Interviewer: The target is a phosphopantetheine-binding protein from Streptomyces.

Target sequence: MQSELDVMEKKIAALWAEALGLDSVAGDEDFFDLGGTSITAIRLLPEIAEEFGVEPSIGVIFDHPTAREMAAALAELGAEAGV

Starting nanobody, numbered sequentially: QVQLVESGGGLVQAGDSLRLSCAASGRTVDSYFAGWFRQALGKEREFVAVINLGIDRTYYTDSVKGRFTISRDNAKNTVYLQMNSLKPEDTAVYYCARDEGGIAGPYYNENSYDYWGQGTQVTVSS

Structure prediction before any mutation:
Amino acid sequence: MQSELDVMEKKIAALWAEALGLDSVAGDEDFFDLGGTSITAIRLLPEIAEEFGVEPSIGVIFDHPTAREMAAALAELGAEAGV
Amino acid sequence: QVQLVESGGGLVQAGDSLRLSCAASGRTVDSYFAGWFRQALGKEREFVAVINLGIDRTYYTDSVKGRFTISRDNAKNTVYLQMNSLKPEDTAVYYCARDEGGIAGPYYNENSYDYWGQGTQVTVSS
């Protein structure tokens, strides 16, 4: 059974892929190695809020630069994977 | 305002080591990245290494991986570049850099950074 964190990780990776213009993003790939910037991070914040029901600061991407790390951080803020 | 002061440059022989330091003053700066660029004579300034100051994750240009190590000391507000197995090709002026509140471009682009030191010369002879 796939964990809620695994589902969140995949959703975050998909949001990152779209924002960065990539076909896909793996859960352990670094946002900044993929070409991420503060500008792309700012554009992602409303999409994260809509998808997960939390409003993280831009710092969440700098402190958790992989989708796997960000999923764990968002869950700590009370985010849930949708069904 | 932030002021960055590099130290530790010098003349060494191939195979030697050097450690560069970059001390930052004005501790109110919200930098996410700090690191090093270098400019050899007649060349454009190029990325060497940066560190994510919140989590100590490091990023290196390929030509220095395994030889250079970036680190920091939070208590001294200082970033270091340990340069081992130096080669003549590493000869350059080394500049430290920091962003203010985020990087507008990729971490390896010099235009992503807001504060710069004056540079310190590293010369590696054969």

Designer: All structures and binding outcomes here are computed predictions, with no experiments behind them.

Interviewer: Should the binder with Ala104 to Gln and Pro106 to His bind worse than the starting design?

Designer: Yes, far worse by prediction, with no reliable pose. Both original CDR3 residues lightly touch the target around Thr37, where larger side chains may not fit.

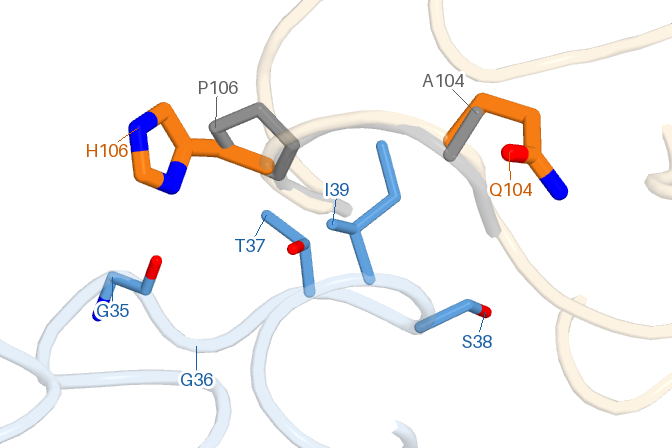
Ala104 to Gln and Pro106 to His near target residues Gly35 through Ile39, with old side chains gray, new ones orange and the target blue. Only one of the repeated predictions is pictured each time, with dashes for its possible hydrogen bonds; some don't hold up in repeat predictions, and the text doesn't count them.

Interviewer: Would Tyr32 to Val with Phe33 to Ile bind weaker or stronger?

Designer: Much weaker, the prediction says, and the pose is uncertain. In CDR1, Tyr32 rests against target Gly59 and Phe62, and Phe33 against target Phe32 and Phe62. Smaller, branched side chains probably cover this aromatic patch poorly.

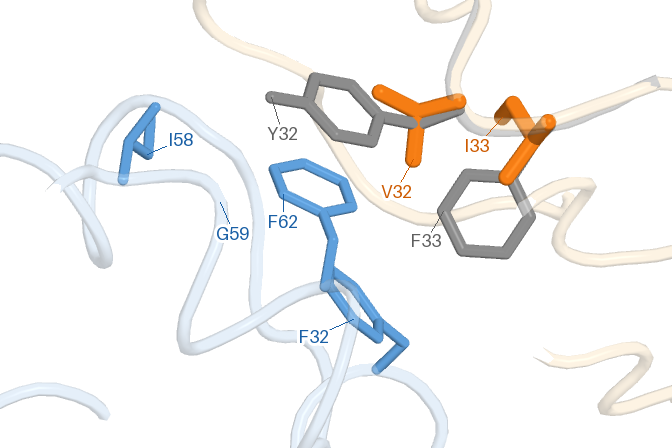
Tyr32 to Val and Phe33 to Ile, overlaid on the earlier pose, near target Phe32, Gly59 and Phe62.

Interviewer: With Tyr59 to Phe, Gly102 to Ala, Gly105 to Trp and Pro106 to Asn, would you expect a stronger or weaker binder?

Designer: Far weaker, without a dependable pose. Phe lacks the hydroxyl that CDR2's Tyr59 uses to hydrogen-bond to target Asp30. The other substitutions alter CDR3 where it skims target Thr37 and Ser38. Any could be responsible.

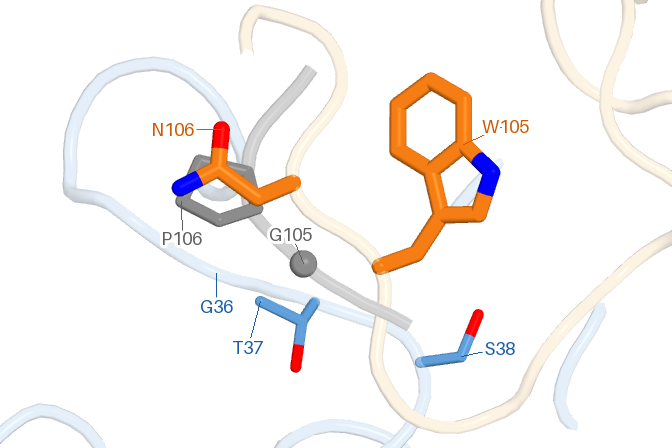
Gly105 to Trp and Pro106 to Asn, overlaid on the earlier pose, beside target Gly36, Thr37 and Ser38.

Interviewer: Is Phe33 to Ile with Gly102 to Leu a stronger binder?

Designer: No, it is predicted to be much weaker and has no convincing placement. The ring against target Phe32 and Phe62 disappears, while Leu adds bulk where glycine grazes target Ser38 and Phe62.

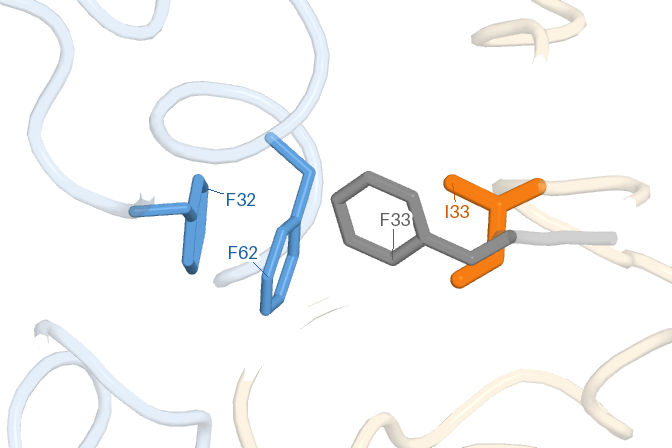
Phe33 to Ile beside target Phe32 and Phe62.

Interviewer: Would Phe33 to Trp with Gly54 to Trp be preferred for engaging the target?

Designer: No, the prediction strongly favors the starting design and cannot settle this one's pose. Trp33 stays aromatic but may be too big against the target's phenylalanines. Trp54 puts another large ring where CDR2 just brushes target Asp63.

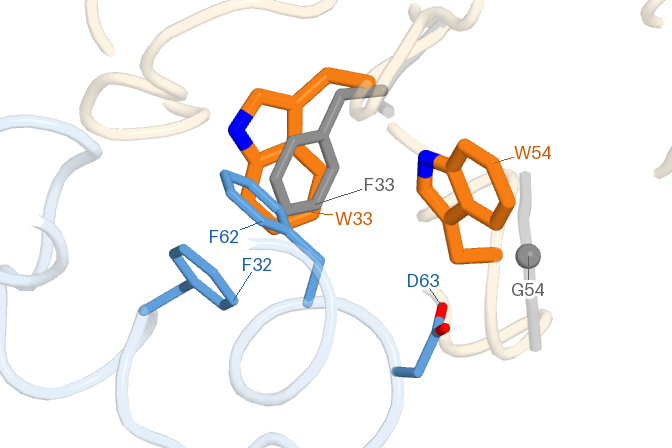
Phe33 to Trp and Gly54 to Trp, overlaid on the earlier pose, near target Phe32, Phe62 and Asp63.

Interviewer: Does Phe33 to Pro with Gly105 to Tyr improve binding?

Designer: No, it is a large predicted regression, with no trustworthy pose. Proline removes the ring and constrains CDR1's backbone, while tyrosine may crowd target Thr37. The starting design remains the running best.

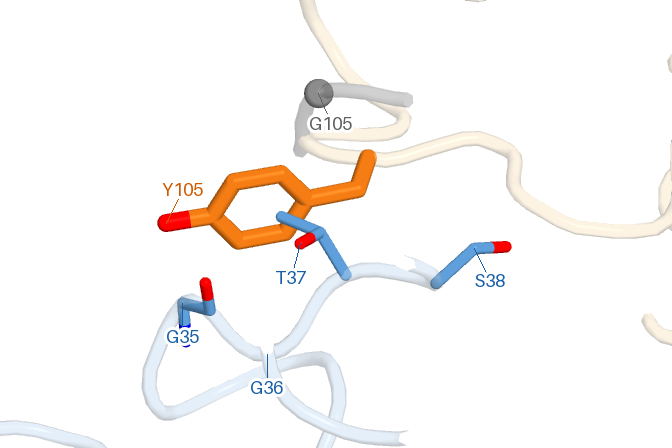
Gly105 to Tyr, overlaid on the earlier pose, beside target Gly35 through Ser38.

Interviewer: Should Gly102 to Ser with Asn109 to Asp bind worse than the running best?

Designer: No, it is predicted to bind better and becomes the running best. Ser102 only grazes target Ser38, and position 109 has no steady contact before or after. The binder's Ile103 gains contact with target Thr37, while its Tyr32 loses target Gly59. CDR3 may sit better, but neither substitution can be credited alone.

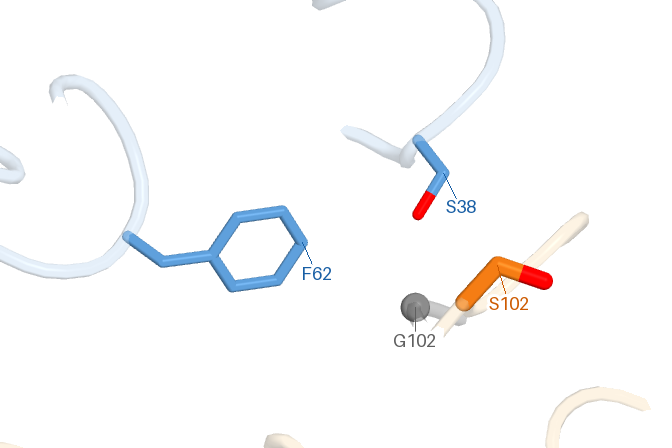
Gly102 to Ser near target Ser38 and Phe62.

Interviewer: Would adding Asp56 to Glu and Gly105 to Asn make binding weaker or stronger?

Designer: Stronger, by prediction, so both carry forward. Position 56 stays off the target, and Asn105 brushes target Thr37, much as glycine does. The binder's Tyr32 regains target Gly59, while Ile103 loses target Thr37. These contacts don't explain the gain.

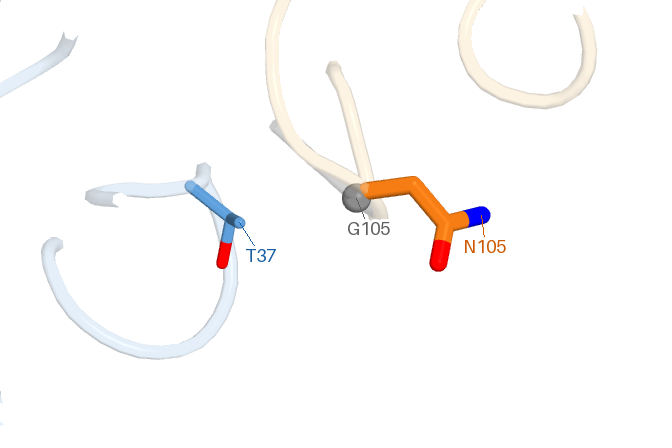
Gly105 to Asn beside target Thr37.

Interviewer: With the binder's Asp30 to Asn, Gly54 to Asn, Asp99 to Glu and Glu110 to Pro, would you expect stronger or weaker binding?

Designer: Stronger, and this becomes the running best. Asn54 hydrogen-bonds to target Asp63, where glycine has no steady contact, and the binder's Ile103 recovers target Thr37. The other three positions stay off the interface. An amide donor suits a carboxylate, so Asn54 is a plausible contributor, though it is not isolated.

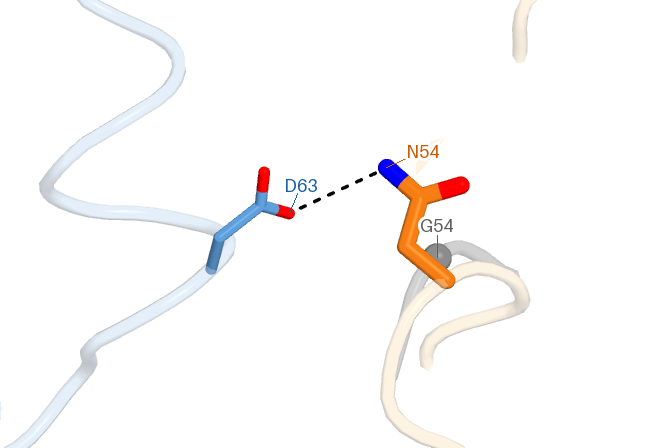
Gly54 to Asn beside target Asp63.

Interviewer: Is the design with Ile55 to Asn, Arg57 to His, Ser102 to Gln and Asn105 to Ser a stronger binder?

Designer: No, it is predicted to be far weaker, and its placement is unresolved. In CDR2, Ile55 lies against target Asp63 and Pro65, and Arg57 forms salt bridges with target Asp30 and Glu69. Asn is less hydrophobic, and His is shorter and mostly neutral. The CDR3 substitutions may contribute too.

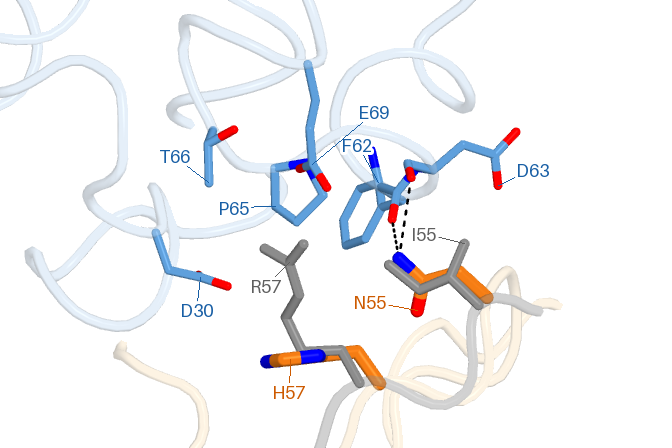
Ile55 to Asn and Arg57 to His near target Asp30, Asp63, Pro65 and Glu69.

Interviewer: Would Tyr32 to Val with Pro106 to His be preferred over the running best?

Designer: No, the running best is predicted to bind far better. Val32 keeps target Phe62 but loses Gly59. His106 trades proline's contact with target Thr37 for packing and a hydrogen bond to the backbone of target Gly35. The binder's Ile103 also loses target Thr37 and Phe62. The new bond apparently cannot repay the lost packing.

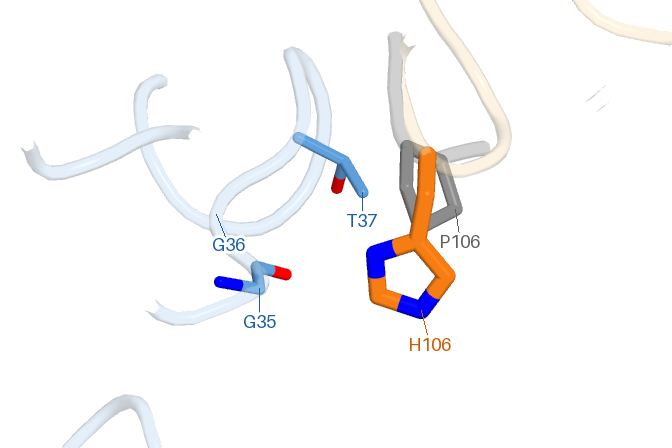
Pro106 to His near target Gly35, Gly36 and Thr37.

Interviewer: Does Asn54 to Tyr with Ile55 to His improve binding?

Designer: No, predicted binding falls sharply. Tyr54 lies against target Gly59, Phe62 and Asp63 but gives up the hydrogen bond, and His55 loses target Pro65. The binder's Tyr32 moves from target Gly59 to Ser38, and its Tyr59 gains target Phe32, while Ile103 loses target Phe32 and Thr37. The added bulk seems to shift the whole interface.

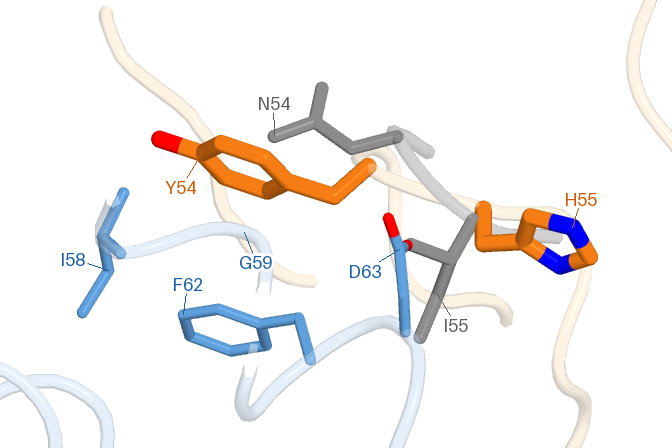
Asn54 to Tyr and Ile55 to His near target Gly59, Phe62 and Asp63, with the old binder overlaid on the new pose.

Interviewer: Should Phe33 to Tyr, with Asn54, Ser102 and Asn105 each changed to Gly, bind worse than the running best?

Designer: Yes, far worse in the prediction, with no secure pose. Gly54 cannot make the side-chain bond to target Asp63. Still, the starting design holds a pose with all three glycines, so I suspect Tyr33's hydroxyl is unwelcome against the target's phenylalanines. That remains an inference.

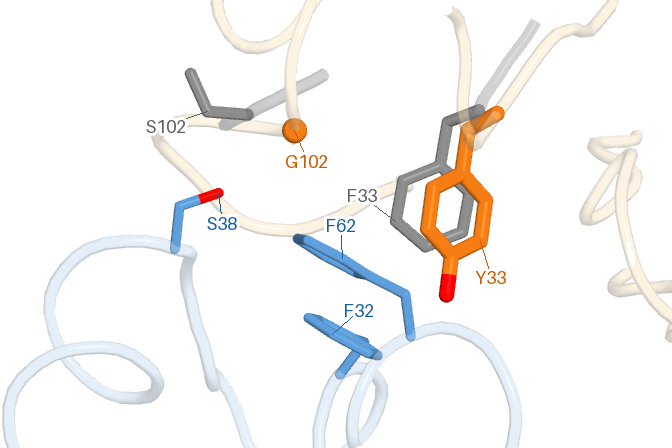
Phe33 to Tyr and Ser102 to Gly near target Phe32, Ser38 and Phe62.

Interviewer: Would Tyr32 to Phe with Phe33 to Leu bind weaker or stronger?

Designer: Much weaker, by prediction, with the pose in doubt. Both remain hydrophobic, but one loses a hydroxyl and the other its ring. The surface around target Phe62 may need a specific shape as well as nonpolar character.

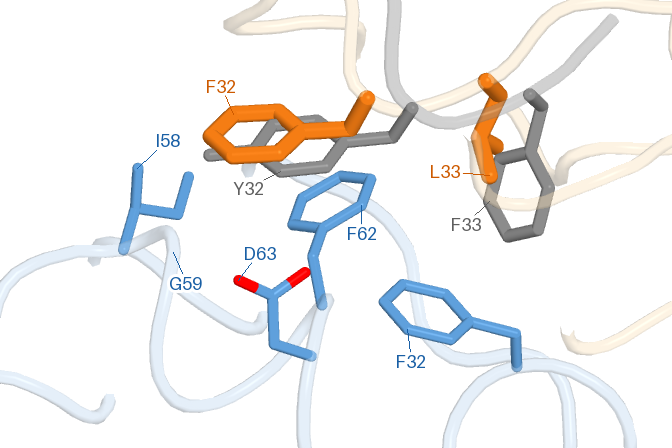
Tyr32 to Phe and Phe33 to Leu near target Phe32, Gly59 and Phe62.

Interviewer: With Asn52 to Thr and Asn54 to Lys, would you expect a stronger or weaker binder?

Designer: Far weaker, and no clear pose emerges. Asn52 hydrogen-bonds to target Phe62's backbone, and Asn54 to target Asp63. Lysine could in principle pair with that aspartate, but Thr and Lys probably place their donors at the wrong distances.

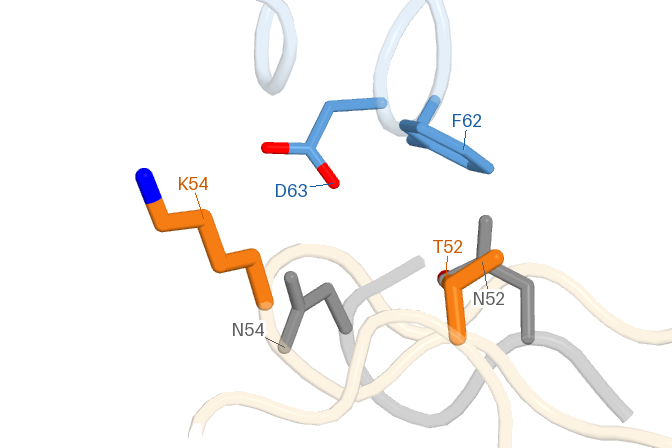
Asn52 to Thr and Asn54 to Lys near target Phe62 and Asp63.

Interviewer: Is Ile55 to Leu with Ser102 to Asn a stronger binder?

Designer: No, it is predicted to be much weaker. Leu55 meets target Asp63 and Pro65 just as isoleucine does, and Asn102 presses more fully against target Ser38 than serine. The contacts don't account for the drop.

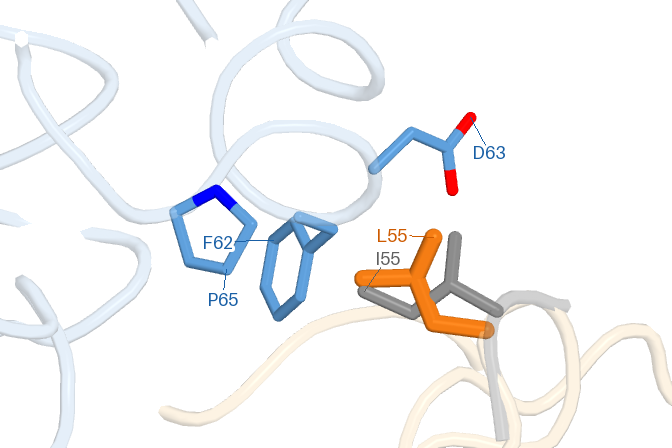
Ile55 to Leu near target Phe62, Asp63 and Pro65.

Interviewer: Would Tyr32 to Ser, Arg57 to Glu, Tyr59 to Ile and Ser102 to Arg be preferred over the running best?

Designer: No, the prediction heavily favors the running best and finds no credible pose here. Glu57 would bring negative charge toward target Asp30 and Glu69, likely turning attraction into repulsion. Both tyrosine rings disappear, along with the hydroxyl that bonds to target Asp30, and Arg102 may crowd target Ser38.

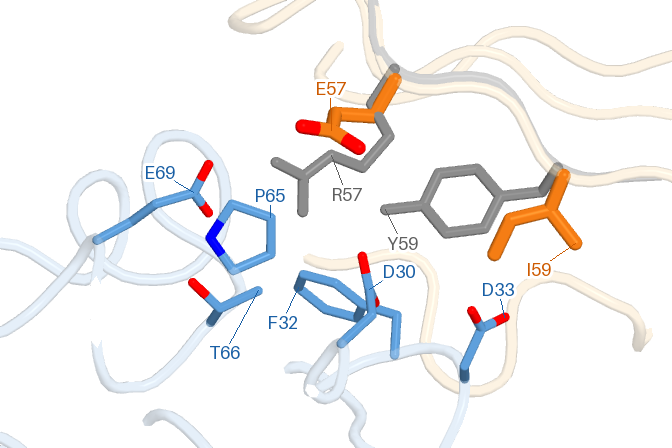
Arg57 to Glu and Tyr59 to Ile, overlaid on the earlier pose, near target Asp30, Asp33 and Glu69.

Interviewer: Which design is best overall?

Designer: The one carrying Asp30 to Asn, Gly54 to Asn, Asp56 to Glu, Asp99 to Glu, Gly102 to Ser, Gly105 to Asn, Asn109 to Asp and Glu110 to Pro. It is predicted to bind far better than the start, with a confidently modelled interface.

Its sequence: QVQLVESGGGLVQAGDSLRLSCAASGRTVNSYFAGWFRQALGKEREFVAVINLNIERTYYTDSVKGRFTISRDNAKNTVYLQMNSLKPEDTAVYYCAREEGSIANPYYDPNSYDYWGQGTQVTVSS

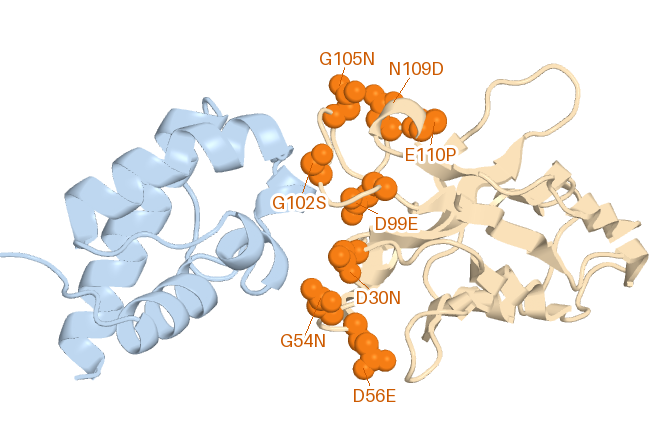
The final complex, with the target pale blue, the binder pale orange and side chains differing from the start as orange spheres.

Interviewer: What does this target want from a binder?

Designer: The predictions favor the binder's Tyr32, Phe33 and Ile103 around target Phe62, with the latter two also covering target Phe32. Ile103 adds backbone hydrogen bonds to target Ser38 and, like Pro106, rests against target Thr37. The binder's Ile55 supplies a branched hydrophobic side chain against target Pro65.

On the polar side, they favor a long, positive Arg57 reaching target Asp30 and Glu69, and tyrosines at binder positions 59 and 107 bonding to target Asp30 and Asp33 respectively. Short amides at 52 and 54 suit target Phe62's backbone and Asp63.

They disfavor designs that replace Tyr32 or Phe33, remove the positive charge at 57, or put bulky side chains at 54, 102 or 104 through 106. Since substitutions always come in groups, each single-position preference is an inference. The predicted gains all keep the main contacts and include a small polar residue replacing a glycine at the interface's edge.